The surface this binder covers is mostly helical, with exposed leucines, a tyrosine and a histidine set among charged and polar side chains. It belongs to the manganese transport regulator from Bacillales, and the binder is a 68-residue miniprotein that meets it with two helices.

Target sequence: MKPTPSMEDYLEKVYLLIKNKGYARSADMASLLDVNPSSVTKMIQKLGEMGYINYEKYRGITLTTKGEQAAKSLVEKHQILEELLRRIGVDEDKIYHEVEGIEHYISDQTVERLSNLIDFFNKHQAIQNSFMNFRNNEKKHF

Starting binder: SEEEEEELEKMLRKLRQFLRIHLMMRQLSKNKGGKSGKAIVRRYERIIKRYKRIIKKLSKALRRVRAQ

Modelled complex:
Amino acid sequence: MKPTPSMEDYLEKVYLLIKNKGYARSADMASLLDVNPSSVTKMIQKLGEMGYINYEKYRGITLTTKGEQAAKSLVEKHQILEELLRRIGVDEDKIYHEVEGIEHYISDQTVERLSNLIDFFNKHQAIQNSFMNFRNNEKKHF
Amino acid sequence: SEEEEEELEKMLRKLRQFLRIHLMMRQLSKNKGGKSGKAIVRRYERIIKRYKRIIKKLSKALRRVRAQ
Repeated sequence: MKPTPSMEDYLEKVYLLIKNKGYARSADMASLLDVNPSSVTKMIQKLGEMGYINYEKYRGITLTTKGEQAAKSLVEKHQILEELLRRIGVDEDKIYHEVEGIEHYISDQTVERLSNLIDFFNKHQAIQNSFMNFRNNEKKHF
Repeated sequence: SEEEEEELEKMLRKLRQFLRIHLMMRQLSKNKGGKSGKAIVRRYERIIKRYKRIIKKLSKALRRVRAQ
């Protein structure tokens, strides 16, 4: 069964905590996600049942191989979407919020194609500059 | 007003959450290293700076609303 958007959000945050601090505890998750501890407990149990994490009373939350692969992929998807929005000229202070709103609904195929587009712009900087000039000349107000 | 205070508090809570997340993502990118990692780090540094500035402005506004 595929994780829900909320489950994916938890997996991403578990991964970030482990990579930054070396561990992830329920209290850290509650604080980071701004949710009450009972919500964290329920989600950790569900993610454990699905095989994404192990929860150990004294060690806290760890990722299974399946969980680490999924979380890493989700962080990479997030970063690709942020880069895309930056490349098309979205204001920096809107990018994270907007990516959070859409990232869980974007297929792996779409992310791959967007990554290819970003790579194309990286290899063709004059084309990237031309796109930005085009955008500035064709402004619309929504 | 009480409504204005609640809205500012909600916005600040969300922005502080985003800031913490971006600090962690920046660190993750630093650990990765390389040319790709350095570009991503510079991106996150700009985002972090902008969020800190907005948080500072909204915190000031909240104090003014509370003083009324």

Every structure and binding outcome described here comes from computational prediction, with nothing measured in the lab. Each mutant is made from the best design so far, called the reference, and compared with it.

## Positions 13, 18, 21 and 47

What happens when the binder takes Arg13Ala, Phe18Ala, Ile21Met and Ile47Leu together? Predicted binding is essentially unchanged, so the starting design stays the reference. The alanines give up a salt bridge to target Asp34 and contact with target His97. Meanwhile, Met21 reaches target Leu16, binder Lys14 settles against His97, and Leu47 stays on target Glu92. The gains may offset the losses.

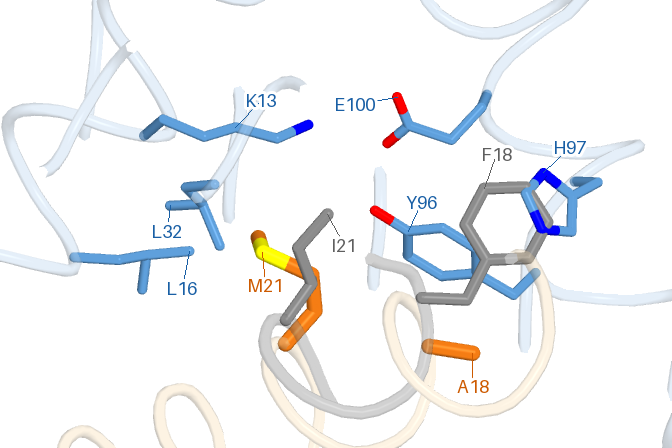
Ile21Met and Phe18Ala, with old side chains in gray, new ones in orange, and target residues including Leu16, Tyr96 and His97 in blue. Throughout, dashed lines are the polar contacts of just the one model drawn; the text goes by what most predictions agree on, which may be fewer bonds.

## Arginine at 17

How does Gln17Arg fare? It ranks better and becomes the reference. The glutamine hydrogen-bonds to the backbone of target Leu32, whereas the arginine lies against both Leu32 and Asp34. A long side chain with a positive tip plausibly suits a spot where a leucine sits beside an acid.

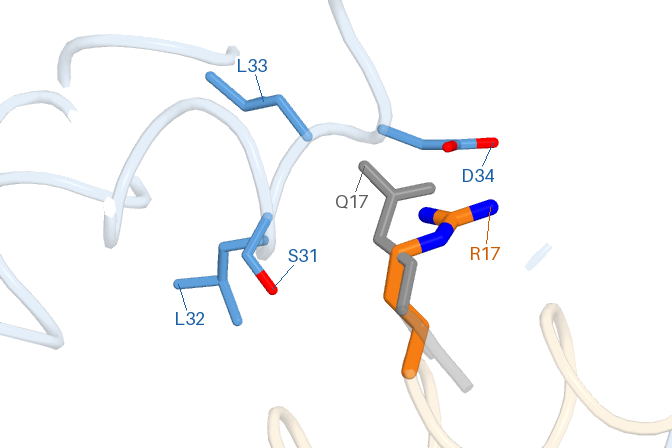
Gln17Arg beside target Ser31, Leu32, Leu33 and Asp34.

## Positions 13, 24, 25 and 44

What comes of combining Arg13Lys, Met24Ile, Met25Gln and Tyr44Leu? Predicted binding is sharply reduced, and the changes are dropped. In the reference, Met24 sits among target Leu16, Leu17, Asn20 and Leu32, and Met25 meets target His78 and Tyr96, while the other two positions make little contact. That casts suspicion on the methionine replacements, but the mutant cannot be placed reliably enough to check.

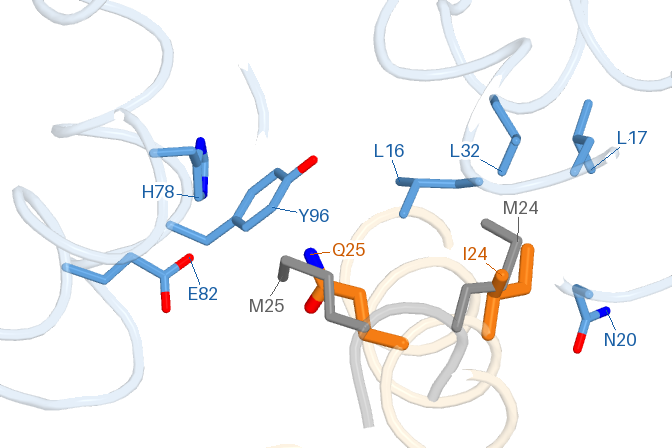
Met24Ile and Met25Gln, with target residues including Leu16, Leu32, His78 and Tyr96.

## Isoleucine at 24

What does Met24Ile do alone? It ranks far worse and is set aside. The methionine touches a cluster of target leucines and makes a backbone hydrogen bond to target Asn20, while the mutant has no dependable bound structure. Isoleucine is shorter and branches near the backbone, so it may fit poorly with its present neighbours on the binder.

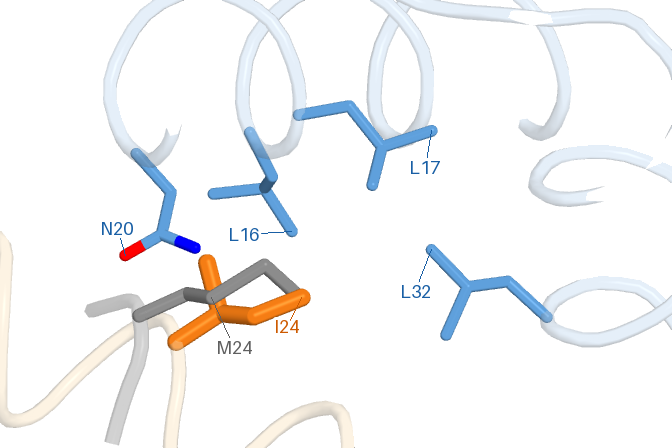
Met24Ile with target Leu16, Leu17, Asn20 and Leu32.

## Positions 18 and 22

Do Phe18Glu and His22Tyr shift the ranking? It stays about level, and the reference stands. Glu18 keeps the phenylalanine's contact with target Tyr96 but not with His97. Tyr22 preserves the hydrogen bond to target Glu82 and also rests against that residue, while binder Arg17 leaves target Leu32. It looks like an even trade.

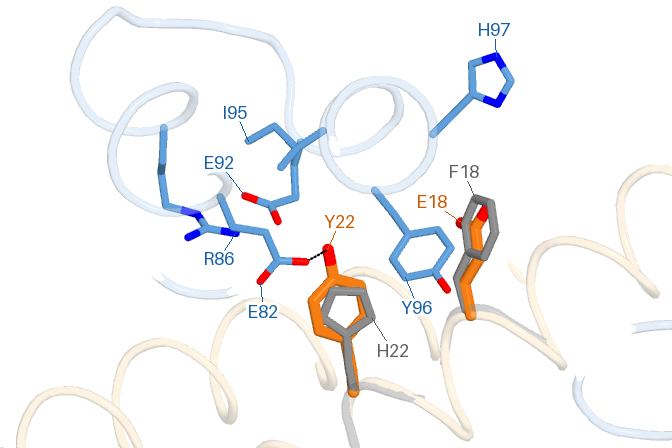
His22Tyr and Phe18Glu near target Glu82, Tyr96 and His97.

## Arginine at 14

Does Lys14Arg make a difference? Predicted binding is about the same, so the change is not kept. The lysine has no stable partner, and the arginine forms a hydrogen bond to target His97. Surface hydrogen bonds compete with water, which may be why this one adds so little.

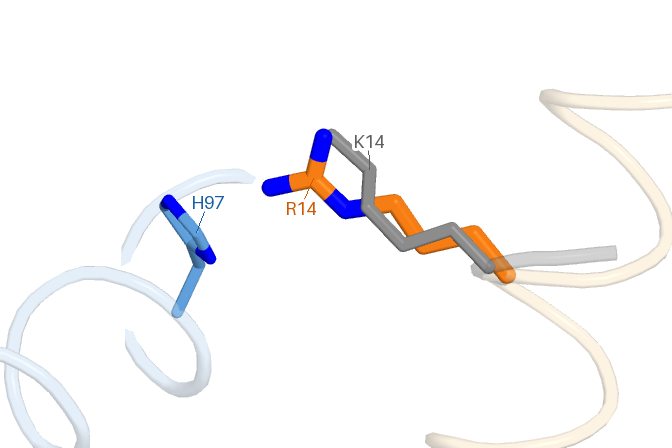
Lys14Arg beside target His97.

## Tyrosine at 22

What about His22Tyr by itself? Predicted binding is reduced, and the reference keeps its histidine. Both rings touch target Tyr96, but here the tyrosine hydrogen-bonds to that residue's backbone instead of to target Glu82. Binder Ile47 also loses touch with target Arg86. Either loss could contribute.

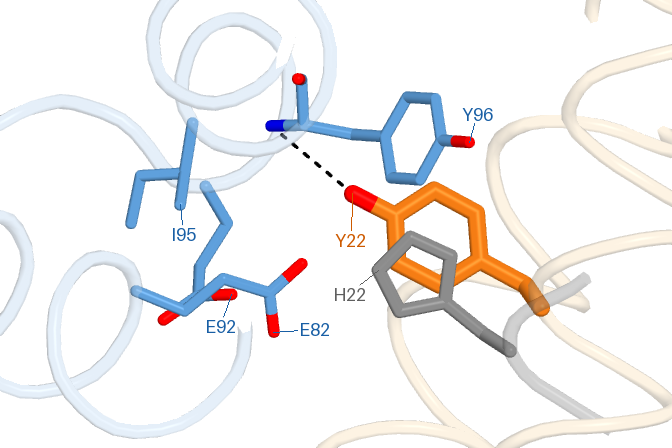
His22Tyr with target Glu82, Glu92, Ile95 and Tyr96.

## Leucine at 21

Where does Ile21Leu rank? Worse than the reference, so isoleucine stays. Both isomers contact target Lys13, Leu32 and Tyr96, and the differences appear elsewhere. Binder Met25 gains target Val75 and Gln79, but His22 loses its hydrogen bond to target Glu82, and Ile47 parts from target Arg86. The altered branching may nudge how the binder sits.

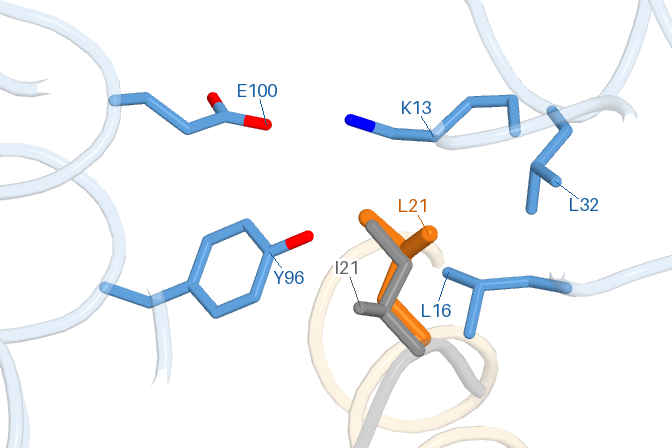
Ile21Leu among target residues including Lys13, Leu32 and Tyr96.

## Positions 22, 24, 25 and 44

How do His22Tyr, Met24Ile, Met25Gln and Tyr44Phe behave as a set? The mutant ranks worse and is discarded. Its placement is too uncertain to show what replaces the histidine's bond to target Glu82 or the methionines' packing. The first two changes have each ranked worse alone, but their share here is unknown.

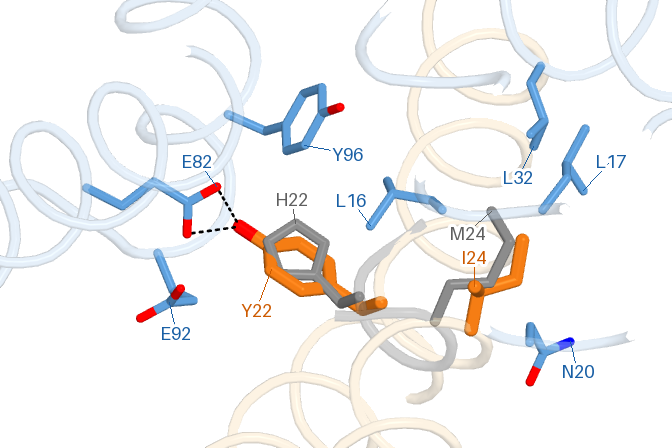
Met24Ile and His22Tyr, with target residues including Leu16, Asn20, Glu82 and Tyr96.

## Positions 18 and 24

What if Phe18Glu accompanies Met24Ile? Predicted binding is reduced, leaving the reference in place. Ile24 retains target Leu16 and Asn20 but lacks the methionine's reach to Leu17 and Leu32, as well as its backbone hydrogen bond. Glu18 lets go of target His97. Binder His22, Gln27 and Leu28 shed contacts too, suggesting a looser fit along the helix.

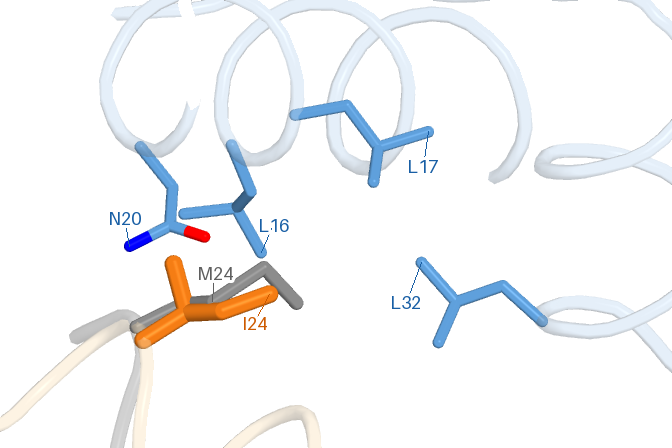
Met24Ile facing target Leu16, Leu17, Asn20 and Leu32.

## Positions 21, 22, 25 and 43

What is the effect of Ile21Met, His22Ile, Met25Thr and Arg43Gln? This mutant ranks far worse and goes no further. No trustworthy complex emerges, so only chemistry can suggest why. An isoleucine side chain cannot reproduce the histidine's hydrogen bond to target Glu82, threonine offers less nonpolar surface than methionine, and glutamine cannot keep the arginine's salt bridge to target Glu83.

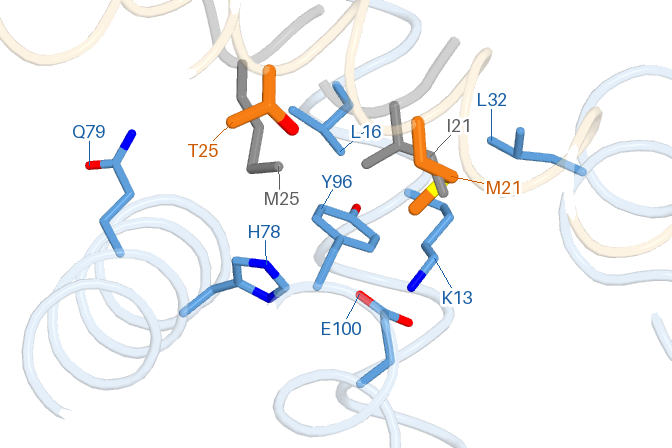
Ile21Met and Met25Thr, with target residues including Lys13, Leu32, His78 and Tyr96.

## Positions 27, 28, 31 and 43

How does the binder respond to Gln27Thr, Leu28Arg, Asn31Arg and Arg43Gln? Its predicted binding is reduced, and none of the changes is kept. In the reference, Gln27 touches target Asn20, Leu28 lies on target Tyr15 and Lys19, and Asn31 grazes that same lysine. Arginines near it might be repelled, though the mutant's position is too poorly defined to tell.

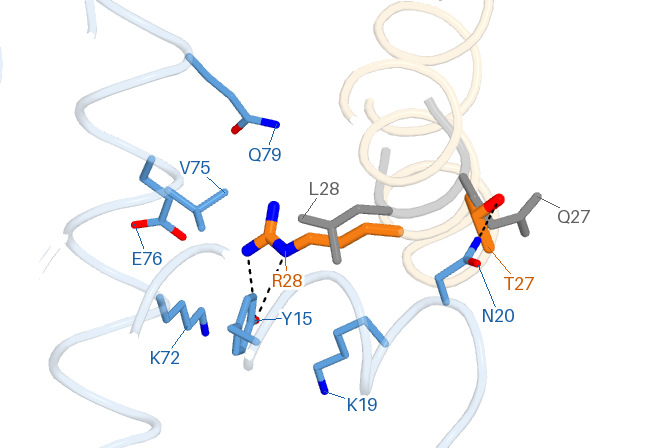
Leu28Arg and Gln27Thr, with target residues including Tyr15, Lys19 and Asn20.

## Positions 22, 24, 28 and 68

What do His22Tyr, Met24Ile, Leu28Ile and Gln68Ser do together? Predicted binding is improved, and all four enter the reference. Tyr22 keeps the hydrogen bond to target Glu82 and adds packing against it. Ile24 contacts target Leu16, Asn20 and Leu32, while Ile28 trades target Tyr15 for Leu16 and Asn20, still touching Lys19. Binder Arg17 gains a salt bridge to target Glu100, and position 68 has no lasting contact before or after.

His22Tyr and Met24Ile each rank worse alone, so context matters. Ile28 may complement Ile24 around target Leu16, but no mutant isolates its contribution.

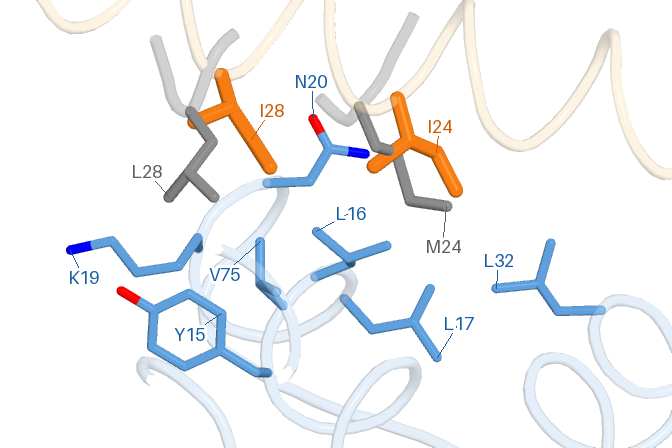
Met24Ile and Leu28Ile near target Leu16, Lys19, Asn20 and Leu32.

## Positions 14 and 18

Where do Lys14Arg and Phe18Glu take this reference? The pair ranks better and is carried forward. Arg14 keeps the lysine's contact with target His97 and adds a hydrogen bond to the backbone of target Asp93. Glu18 holds target Tyr96 but loses His97. Binder Arg17 loses its bridge to target Glu100, and Tyr51 its bond to the backbone of target Glu92, so the contacts explain the gain only partly. Neither change brought an improvement in earlier mutants.

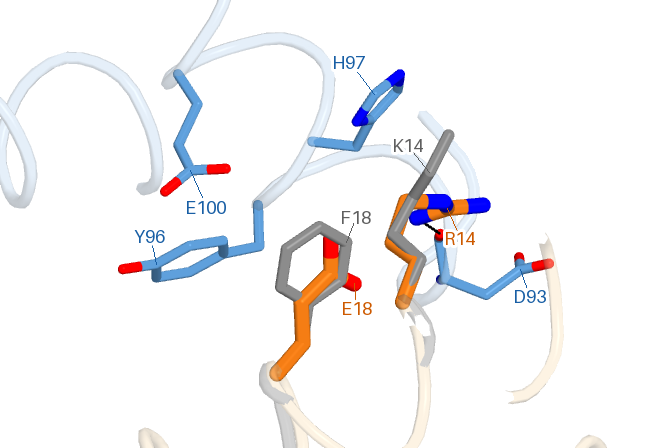
Phe18Glu and Lys14Arg with target Asp93, Tyr96, His97 and Glu100.

## Alanine at 22

What follows from Tyr22Ala? Predicted binding is reduced, so the tyrosine stays. Alanine makes no consistent contact, giving up the hydrogen bond to target Glu82 and the packing against Glu82 and Tyr96. New contacts from the second helix, including a salt bridge between binder Arg50 and target Asp93, apparently fail to compensate.

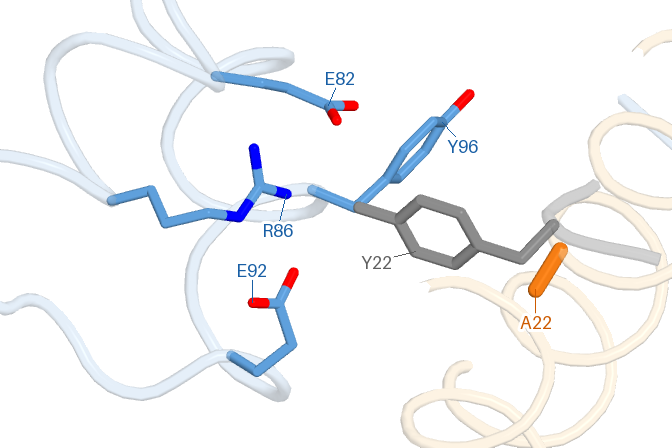
Tyr22Ala with target Glu82, Arg86, Glu92 and Tyr96.

## Lysine at 11

How does Met11Lys compare? It improves predicted binding and joins the reference. The methionine has no regular partner on the target, whereas the lysine forms a salt bridge with target Asp93. With nothing else changed, that charge pair is the likely reason.

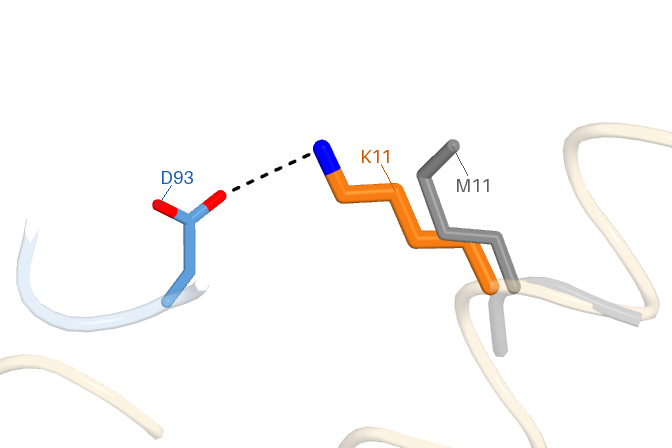
Met11Lys beside target Asp93.

## Positions 14, 22, 25 and 47

What happens with Arg14Lys, Tyr22Lys, Met25Trp and Ile47Trp? The mutant ranks far worse, and the reference is retained. Both tryptophans make broad contact, Trp25 reaching target residues such as Glu12, Val75 and His78, and Trp47 reaching target Glu82, Ile95 and Tyr96. However, the binder shifts. Its positions 11, 14 and 15 all lose target Asp93, and Lys22 lacks the tyrosine's bond to Glu82. The bulky rings may be levering the helix out of place.

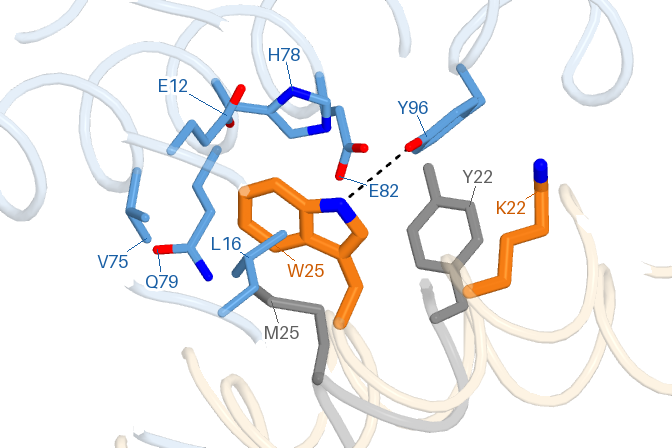
Met25Trp and Tyr22Lys, with target residues including Leu16, His78, Glu82 and Tyr96.

## Positions 13, 18, 24 and 31

What do Arg13Lys, Glu18Ile, Ile24Gly and Asn31Gln bring? Predicted binding is greatly reduced, and the set is dropped. Lys13 and Ile18 keep their predecessors' partners, and Gln31 gains a hydrogen bond to target Lys19. Gly24, though, only brushes target Leu16 and Asn20 and loses Leu32, while binder Lys11, Arg14 and Leu15 detach from target Asp93. Glycine removes packing surface and tends to destabilize helices, making it the leading suspect, although it is not tested alone.

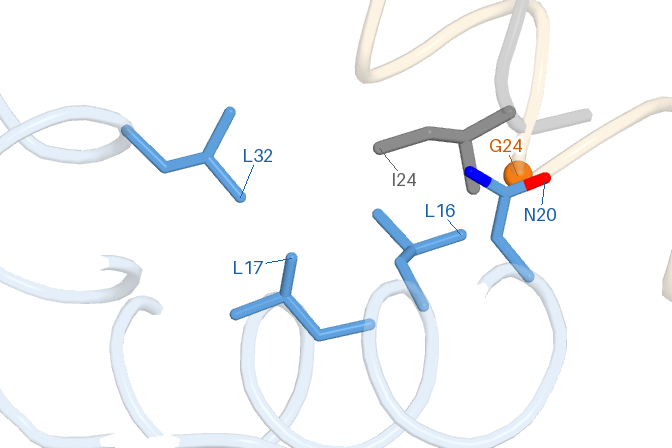
Ile24Gly with target Leu16, Leu17, Asn20 and Leu32.

## What the predictions favor

The best design is the reference established by Met11Lys, which ranks far better than the start. It carries Met11Lys, Lys14Arg, Gln17Arg, Phe18Glu, His22Tyr, Met24Ile, Leu28Ile and Gln68Ser.

Final binder: SEEEEEELEKKLRRLRRELRIYLIMRQISKNKGGKSGKAIVRRYERIIKRYKRIIKKLSKALRRVRAS

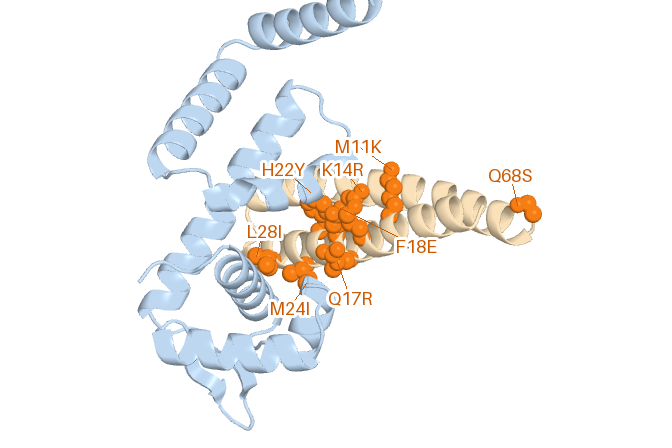
The final complex, with the target in pale blue, the binder in pale orange, and side chains that differ from the start as orange spheres.

The predictions favor an interface carried mainly by the binder's first helix, with nonpolar side chains at 21, 24, 25 and 28. Ile21 meets target Lys13 and Tyr96, while Ile24, Met25 and Ile28 gather around target Leu16. Position 22 does best with a ring that touches target Tyr96 and hydrogen-bonds to Glu82. These preferences are linked: Tyr22 and Ile24 come out ahead only in the combination that includes Ile28.

Around that core, the models favor long, positively charged side chains near the target's acids: Lys11 and Arg14 at target Asp93, and Arg17 at target Leu32 and Asp34. Position 18 can be glutamate and still contact target Tyr96. From the second helix, Ile47, Arg50 and Tyr51 cover target Glu92.

The predictions argue against leucine at 21, alanine at 22, and isoleucine at 24 on its own. Glycine at 24, polar residues at 25, arginines at 28 and 31, and tryptophans at 25 and 47 also look best avoided, though each appears only alongside other changes.